# Reshaping a minibinder's interface with FliW

The starting design was an 86-residue minibinder whose four helices and connecting loops wrapped around its target, the flagellar assembly factor FliW. All structures and effects on binding described here came from computational prediction, not laboratory measurement.

Target sequence: MKFTLTRFGSEVVDIDPQTVVSFPRGIAPFDKCTQYKLFHEEGKPSVFWLQSLDEADILFSVTDPSLLNLNYDVTLSEEEQALLEAEPGEELLLAVILYKNEMGVQANSRAPIILNINKRLGLQKTLQEIELQVSIKGS

Starting binder: GYKSYDEYAAENLSGGVSLEELAERKGYDAEATREVLEYAQEIFSGRPPFKLSESSSSSPEAERAFLREMLRRRRERRRARLAAEQ

This is the structural model for those sequences.
């Protein structure tokens, strides 16, 4: 499939359909955009992009939260496990969206992206305050 | 609706975590956070287009290998964090 990367100088790429990652519920606020391609810059793996294949202007810059010393203890519901087709013991990849505002570079730490790389399925999970409190419990 | 994530974030995400503040936290991995911050600042300043990596544009096997390497690095980073906290 040929696709024009409008945010990257209008480069045309040939995308292999087998590399597409599906987000059945989209990524907020673009719930109609469900098909994504992951890109990274050669030699620079610390920030990567999720490019919508449904709307070329929709792009997310994301990073591994462990690089930010953000450590999640997230429990997936049965519905979320089913959406990701997660199998027992399967390791899932976490990512957080980066954005910029007047205060500088921010991470959307309350709504991590969860990827099942073996199934090419993704889900954005918005953490509730109670889930964060359980994660932080300890001495 | 929104035209971009930046427009959405400006109206809806007042509770994000600042990378500048995270880079100054006590912890084993402040250097990794500063690297992400510097690269993100470069990205958001409108730097020139980049060349796609071979793993991102070549094949399902190459993409999967890249993603598994990211998982491996996350595991190693977790081990290093735990060792530094001893």
């Amino acid at each position: 499939m040929k696709f024009t990367l409008t945010r990257f100088g209008s480069e045309v790429v040939d995308i292999d359909p087998q590399t597409v990652v599906s987000f059945p519920r989209g990524i907020a606020p673009f719930d109609k955009c469900t098909q994504y391609k992951l890109f990274h810059e050669e030699g620079k793996p610390s920030v990567f992009w999720l490019q919508s294949l449904d709307e070329a202007d929709i792009l997310f810059s994301v990073t591994d939260p462990s690089l930010l010393n953000l450590n999640y203890d997230v429990t997936l519901s049965e519905e979320e496990q089913a959406l990701l087709e997660a199998e027992p013991g399967e390791e899932l990849l976490l990512a957080v969206i980066l954005y910029k505002n007047e205060m500088g570079v921010q991470a959307n730490s309350r709504a991590p992206i969860i990827l099942n790389i073996n199934k090419r399925l993704g889900l954005q999970k918005t953490l509730q305050e109670i889930e964060l409190q359980v994660s932080i419990k300890g001495s | 609706g929104y035209k971009s994530y930046d427009e959405y974030a400006a109206e809806n995400l007042s509770g994000g975590v600042s990378l500048e503040e995270l880079a100054e936290r006590k912890g084993y991995d402040a250097e990794a956070t500063r690297e992400v911050l510097e690269y993100a600042q470069e990205i958001f300043s409108g730097r020139p287009p980049f060349k796609l990596s071979e793993s991102s544009s070549s094949s399902p096997e190459a993409e999967r290998a890249f993603l598994r390497e990211m998982l491996r690095r996350r595991r190693e980073r977790r081990r290093a964090r735990l060792a530094a906290e001893q």

Helix 1 lay against target Pro29 and Tyr99, while binder Val17 and Leu19 paired backbone to backbone with a FliW strand. Helix 3 covered a hydrophobic surface including target Val47, Trp49 and Val105. A long loop then passed target Phe8 and His40, and helix 4 ran across target Leu93 and Ile117. Each trial modified the best design so far, called the baseline.

## Helix 3 and its neighbours

Trial 1 was E20I+Y39W+F44L+F66Y. Binder Glu20 and Tyr39 had hydrogen-bonded to target Val105 and Glu41, respectively, while both phenylalanines made packing contacts. The set was predicted to impair binding. Both bonds disappeared, and Tyr66 lacked the old contact with target Pro45, so the cost may have been shared.

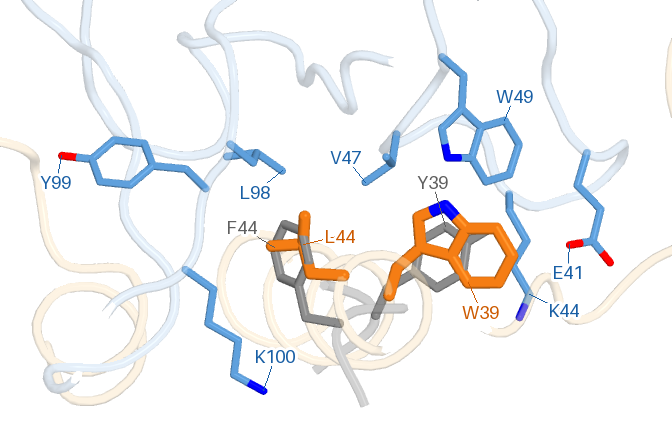
F44L and Y39W near FliW Leu98 and Glu41, with old side chains gray, new ones orange and target residues blue. The close-ups each come from a single predicted structure, whose polar contacts are dashed; only those that persist from model to model count as bonds in the text.

In trial 2, Y39F+F44Y+P60G+R78K again replaced Tyr39, along with Phe44, which rested on target Leu98 and Val105. It came out behind in the prediction. Phe39 had no hydroxyl to offer target Glu41, while Tyr44 left both those hydrophobic partners, perhaps because its hydroxyl suited them poorly.

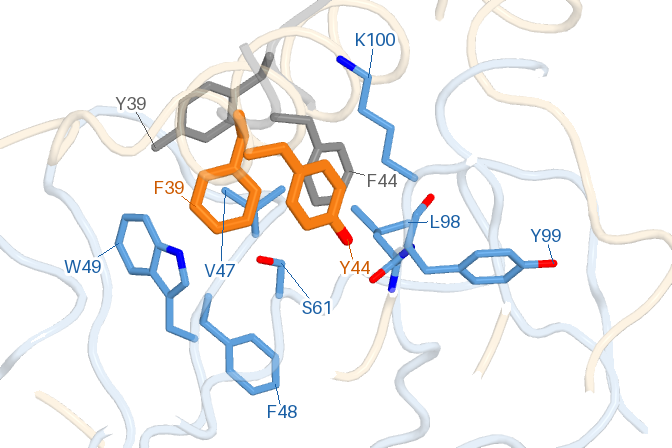
Y39F and F44Y beside target Val47, Trp49 and Tyr99.

Trial 3, L13P+L52P+M70Q+L71A, changed four packing residues, including Met70 and Leu71 on target Leu93. Predicted binding was essentially unchanged, and the baseline stayed. Gln70 hydrogen-bonded to target Asp64 and the Leu94 backbone, possibly offsetting the packing lost at binder positions 13 and 71.

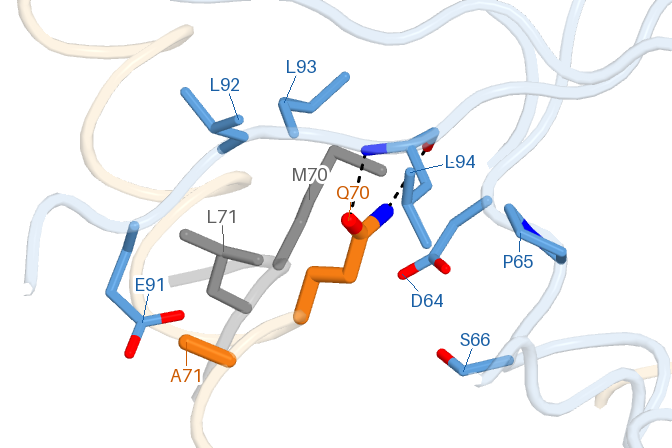
M70Q and L71A near target Asp64 and Leu93, with the old binder overlaid on the new pose.

Y8N+V17K+A32T+S53D made up trial 4. Tyr8 had covered target Ala28 and Pro29, and Ser53 had bonded to target His40. These substitutions were predicted to destabilize the complex. Asp53 kept the serine's contacts, but Asn8 found no steady partner and binder Tyr2 left target Pro29 and Phe30, suggesting a loosened N-terminal region.

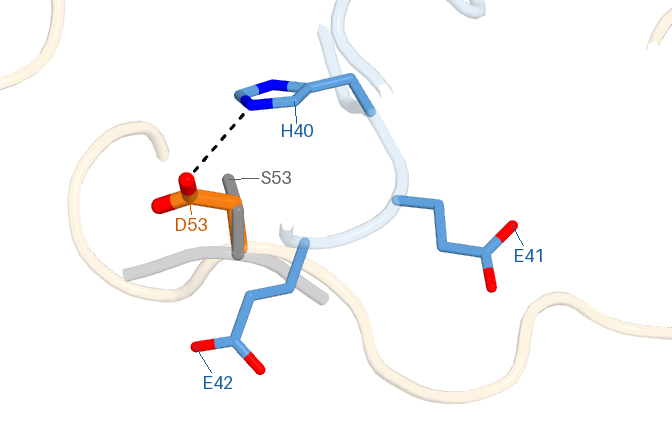
S53D beside target His40, Glu41 and Glu42.

Trial 5 combined V36L+I43M+R47V+F50R. Val36 and Ile43 sat on hydrophobic surface, Arg47 formed a salt bridge with target Glu41, and Phe50 lay against target Phe8 and Trp49. The variant came out behind in the prediction. Leu36 and Met43 still packed, but Val47 and Arg50 were largely disengaged. Arginine was probably a poor match for that aromatic patch.

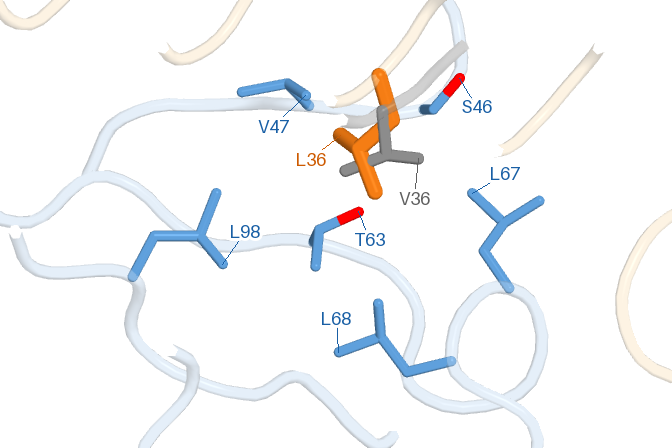
V36L among target Thr63, Leu67 and Leu68.

## Helix 2 and the long loop

Trial 6 introduced L22F+S56Y+F66M+R68N. Ser56 had hydrogen-bonded to target His40, and Phe66 had touched target Leu38, His40 and Pro45. The combination was predicted to impair binding. Tyr56 lay on target Val13 and Phe39, the loop's bonds to target His40 vanished, and Met66 reached only that histidine. Losing loop bonds and helix packing together may have been too much.

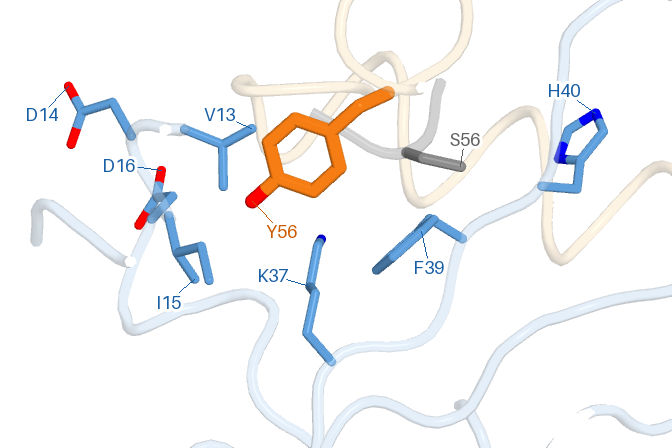
S56Y near target Val13, Phe39 and His40.

In trial 7, E20D+S57A shortened the glutamate bonded to target Val105 and replaced a serine that only grazed FliW. The prediction came out about level, so neither was kept. Asp20 lost the hydrogen bond, suggesting that it was dispensable.

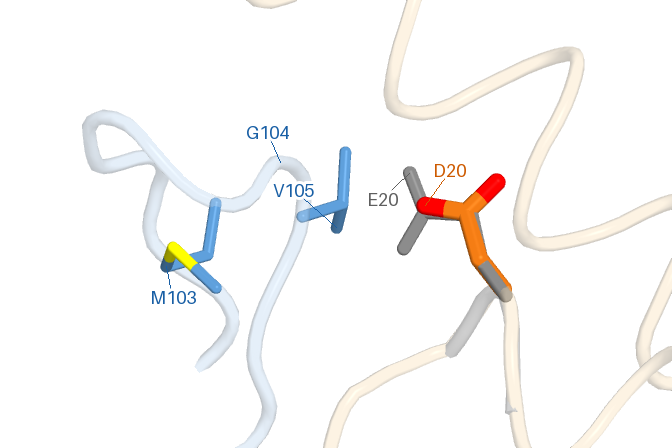
E20D beside target Met103, Gly104 and Val105.

Trial 8, A9V+L22I+L52F+S56Q, revisited Ser56 and enlarged Leu52, which touched target Val13 and Phe39. Predicted binding hardly moved, leaving the baseline in place. Phe52 reached target Leu5, Phe8 and Trp49, which may have compensated for the hydrogen bonds Gln56 gave up.

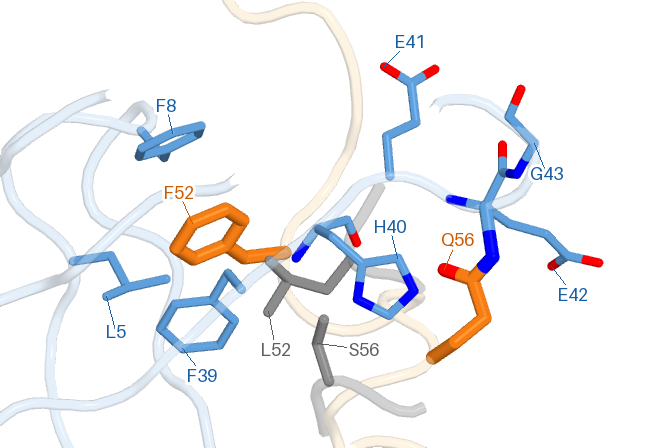
L52F and S56Q near target Phe8, Phe39 and His40.

## Helix 4 and the loops

Trial 9 was F50P+R74Q. Phe50 occupied the aromatic patch, whereas Arg74 only brushed target Asp64 and Leu94. The pair was predicted to improve binding and became the baseline. Pro50 stayed against target Trp49, and Gln74 hydrogen-bonded to target Asp64 and the Leu94 backbone. The shorter amide plausibly fitted this site better than arginine, although neither substitution was tested alone.

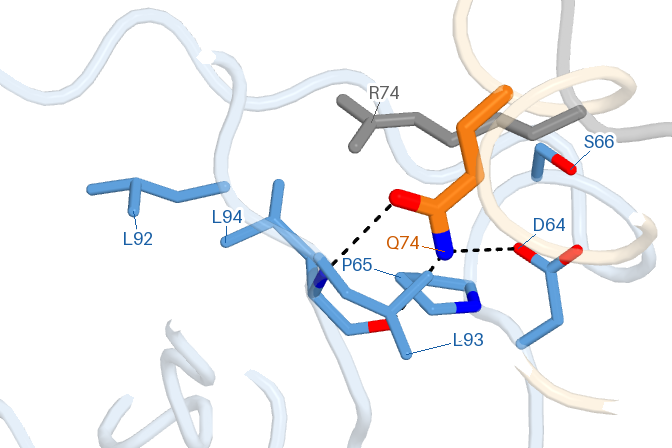
R74Q beside target Asp64 and Leu94.

Trial 10 applied D6E+E31D+E63L+M70Q. The two aspartates had little or no contact, Glu63 touched target Thr19, and Met70 lay on target Phe48, Asp64 and Leu93. This design came out ahead in the prediction, and all four substitutions were carried forward. Glu6 formed a salt bridge with target Arg7, Leu63 added target Leu38, and Gln70 retained only target Leu93. The longer acid and the new hydrophobic contact were both plausible contributors.

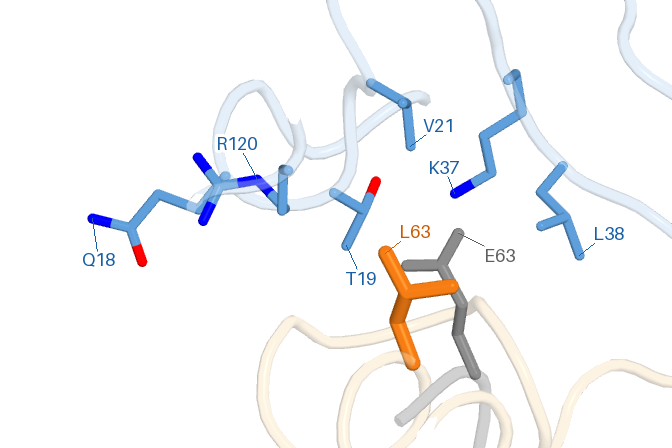
E63L near target Thr19 and Leu38.

With L13Y+S57L+P60S+L67I, trial 11 changed residues touching target Tyr99, Leu38, Gln18 and Ile117, respectively. It was predicted to destabilize the complex. Tyr13 and Ile67 gained contacts, but Leu57 could not make serine's bond to the target Leu38 backbone, and Ser60 made only glancing contact. The entry to helix 4 may have suffered, though the contacts gave no clear explanation.

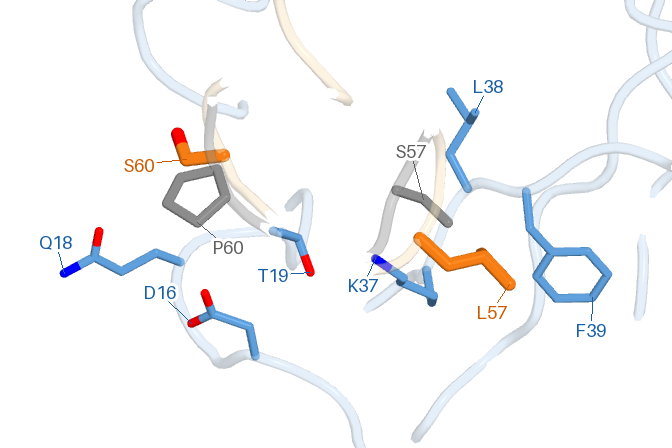
S57L and P60S near target Gln18, Lys37 and Leu38.

Trial 12, L13P+P50F+L52P+R68E, altered Leu13 on target Tyr99, Pro50 and Leu52 on the aromatic patch, and Arg68 on target Ile117. Predicted stability stayed much the same, and the baseline was retained. Pro13 lost contact, but the other three still packed. That Phe50 could return without net cost hinted that Gln74 mattered more in trial 9.

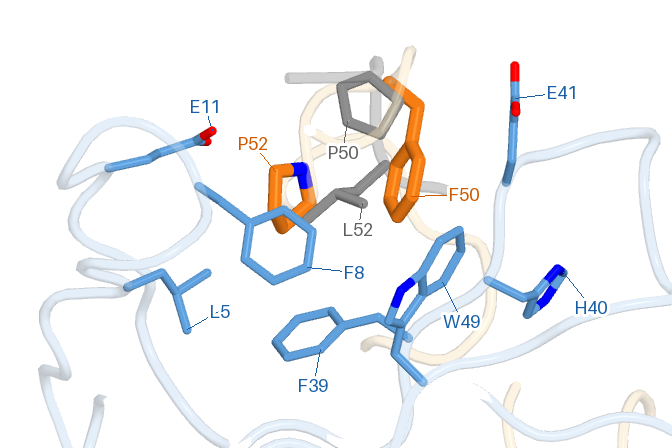
L52P and P50F among target Phe8, Phe39 and Trp49.

In trial 13 the substitutions were S59D+R64Y+Q74E+R75V. Gln74 had bonded to target Asp64 and Leu94, and Arg75 had paired with target Glu91. In the prediction, this set came out behind. Glu74 placed a negative charge beside target Asp64, and Val75 could not form the salt bridge. Together these probably outweighed Tyr64's new bond to target Arg120.

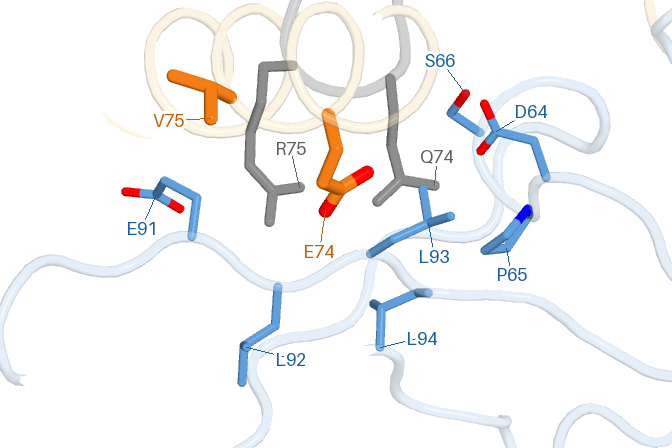
Q74E and R75V beside target Asp64 and Glu91.

## The contact faces of helices 3 and 4

Trial 14 used S18V+I43K+R77I+R78Y. Ile43 had rested on target Val47 and Trp49, Arg77 on target Ser66 and Leu67, and Arg78 had bonded to the target Tyr72 backbone. The changes were predicted to impair binding severely. Lys43 kept the same neighbours, likely paying to hold a charge against nonpolar surface. Tyr78 also lost contact, and binder Arg47 lost its salt bridge.

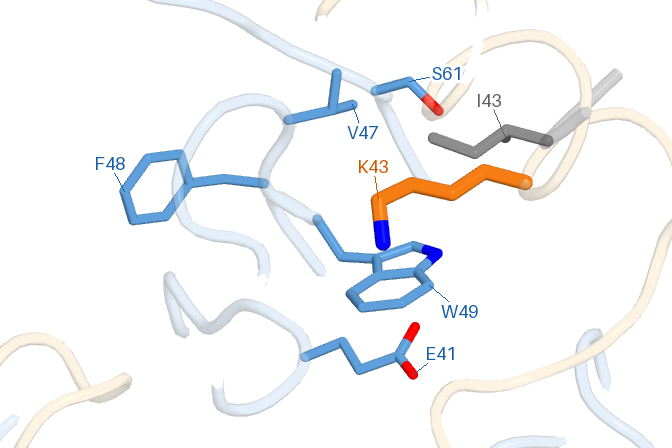
I43K against target Val47 and Trp49.

Trial 15, F66W+R81F, enlarged the ring lying on target Leu38, His40 and Pro45 and replaced an arginine skimming target Asn71. It made little difference to predicted binding and was not adopted. Trp66 kept those partners and added target Phe48 and a bond to target His40, while Phe81 met target Asn71 and Lys137. The contacts did not explain the lack of gain.

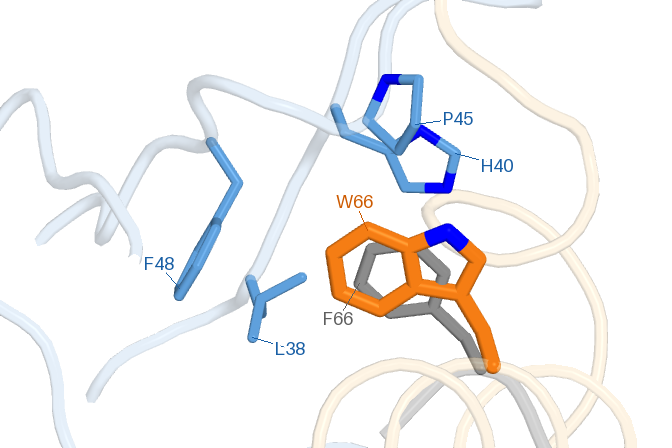
F66W among target Leu38, His40, Pro45 and Phe48.

Trial 16 put T33N+Y39M+E42R+I43V into helix 3. Thr33 had bonded to target Leu67 and Tyr39 to target Glu41, while Glu42 paired with target Lys44 and Ile43 covered target Val47. The variant came out far behind in the prediction. Asn33 disengaged, Met39 offered no hydrogen bond, and Val43 shifted toward target Phe8 and Leu59. Arg42 paired with target Glu41 but sat near the positive target Lys44. Several anchors probably weakened at once.

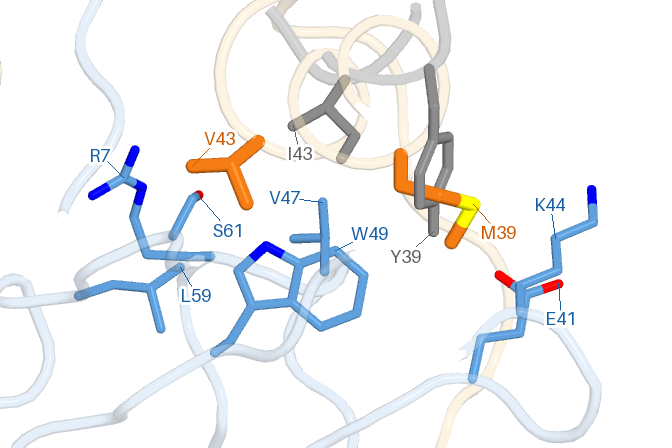
Y39M and I43V near target Glu41, Val47 and Trp49.

## What FliW wants from a binder

The best design in the predictions came from trial 10 and carried D6E+E31D+F50P+E63L+M70Q+R74Q.

Final binder: GYKSYEEYAAENLSGGVSLEELAERKGYDADATREVLEYAQEIFSGRPPPKLSESSSSSPEALRAFLREQLRRQRERRRARLAAEQ

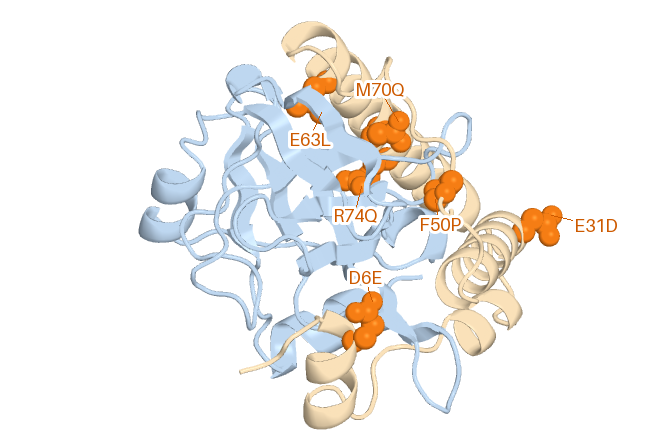
The final complex, with FliW pale blue, the binder pale orange and side chains changed from the start as orange spheres.

The predictions favored preserving helix 3's contact face: hydrophobic Ile43 and Phe44, hydroxyls at Thr33 and Tyr39, and acidic Glu42 opposite target Lys44. The best design also kept the N-terminal tyrosines and the strand pairing at Val17 and Leu19. Binder positions 50 and 52 accepted several nonpolar shapes, and position 66 accepted phenylalanine or tryptophan.

Predicted gains came with an amide at binder position 74 facing target Asp64, leucine at 63 against target Leu38, and glutamate at 6 reaching target Arg7. Because substitutions came in groups, these assignments remained inferences. The predictions disfavored sets that put positive charge at binder positions 43 or 50, placed an acid at 74, or stripped helix 3 of its hydrogen bonds to FliW.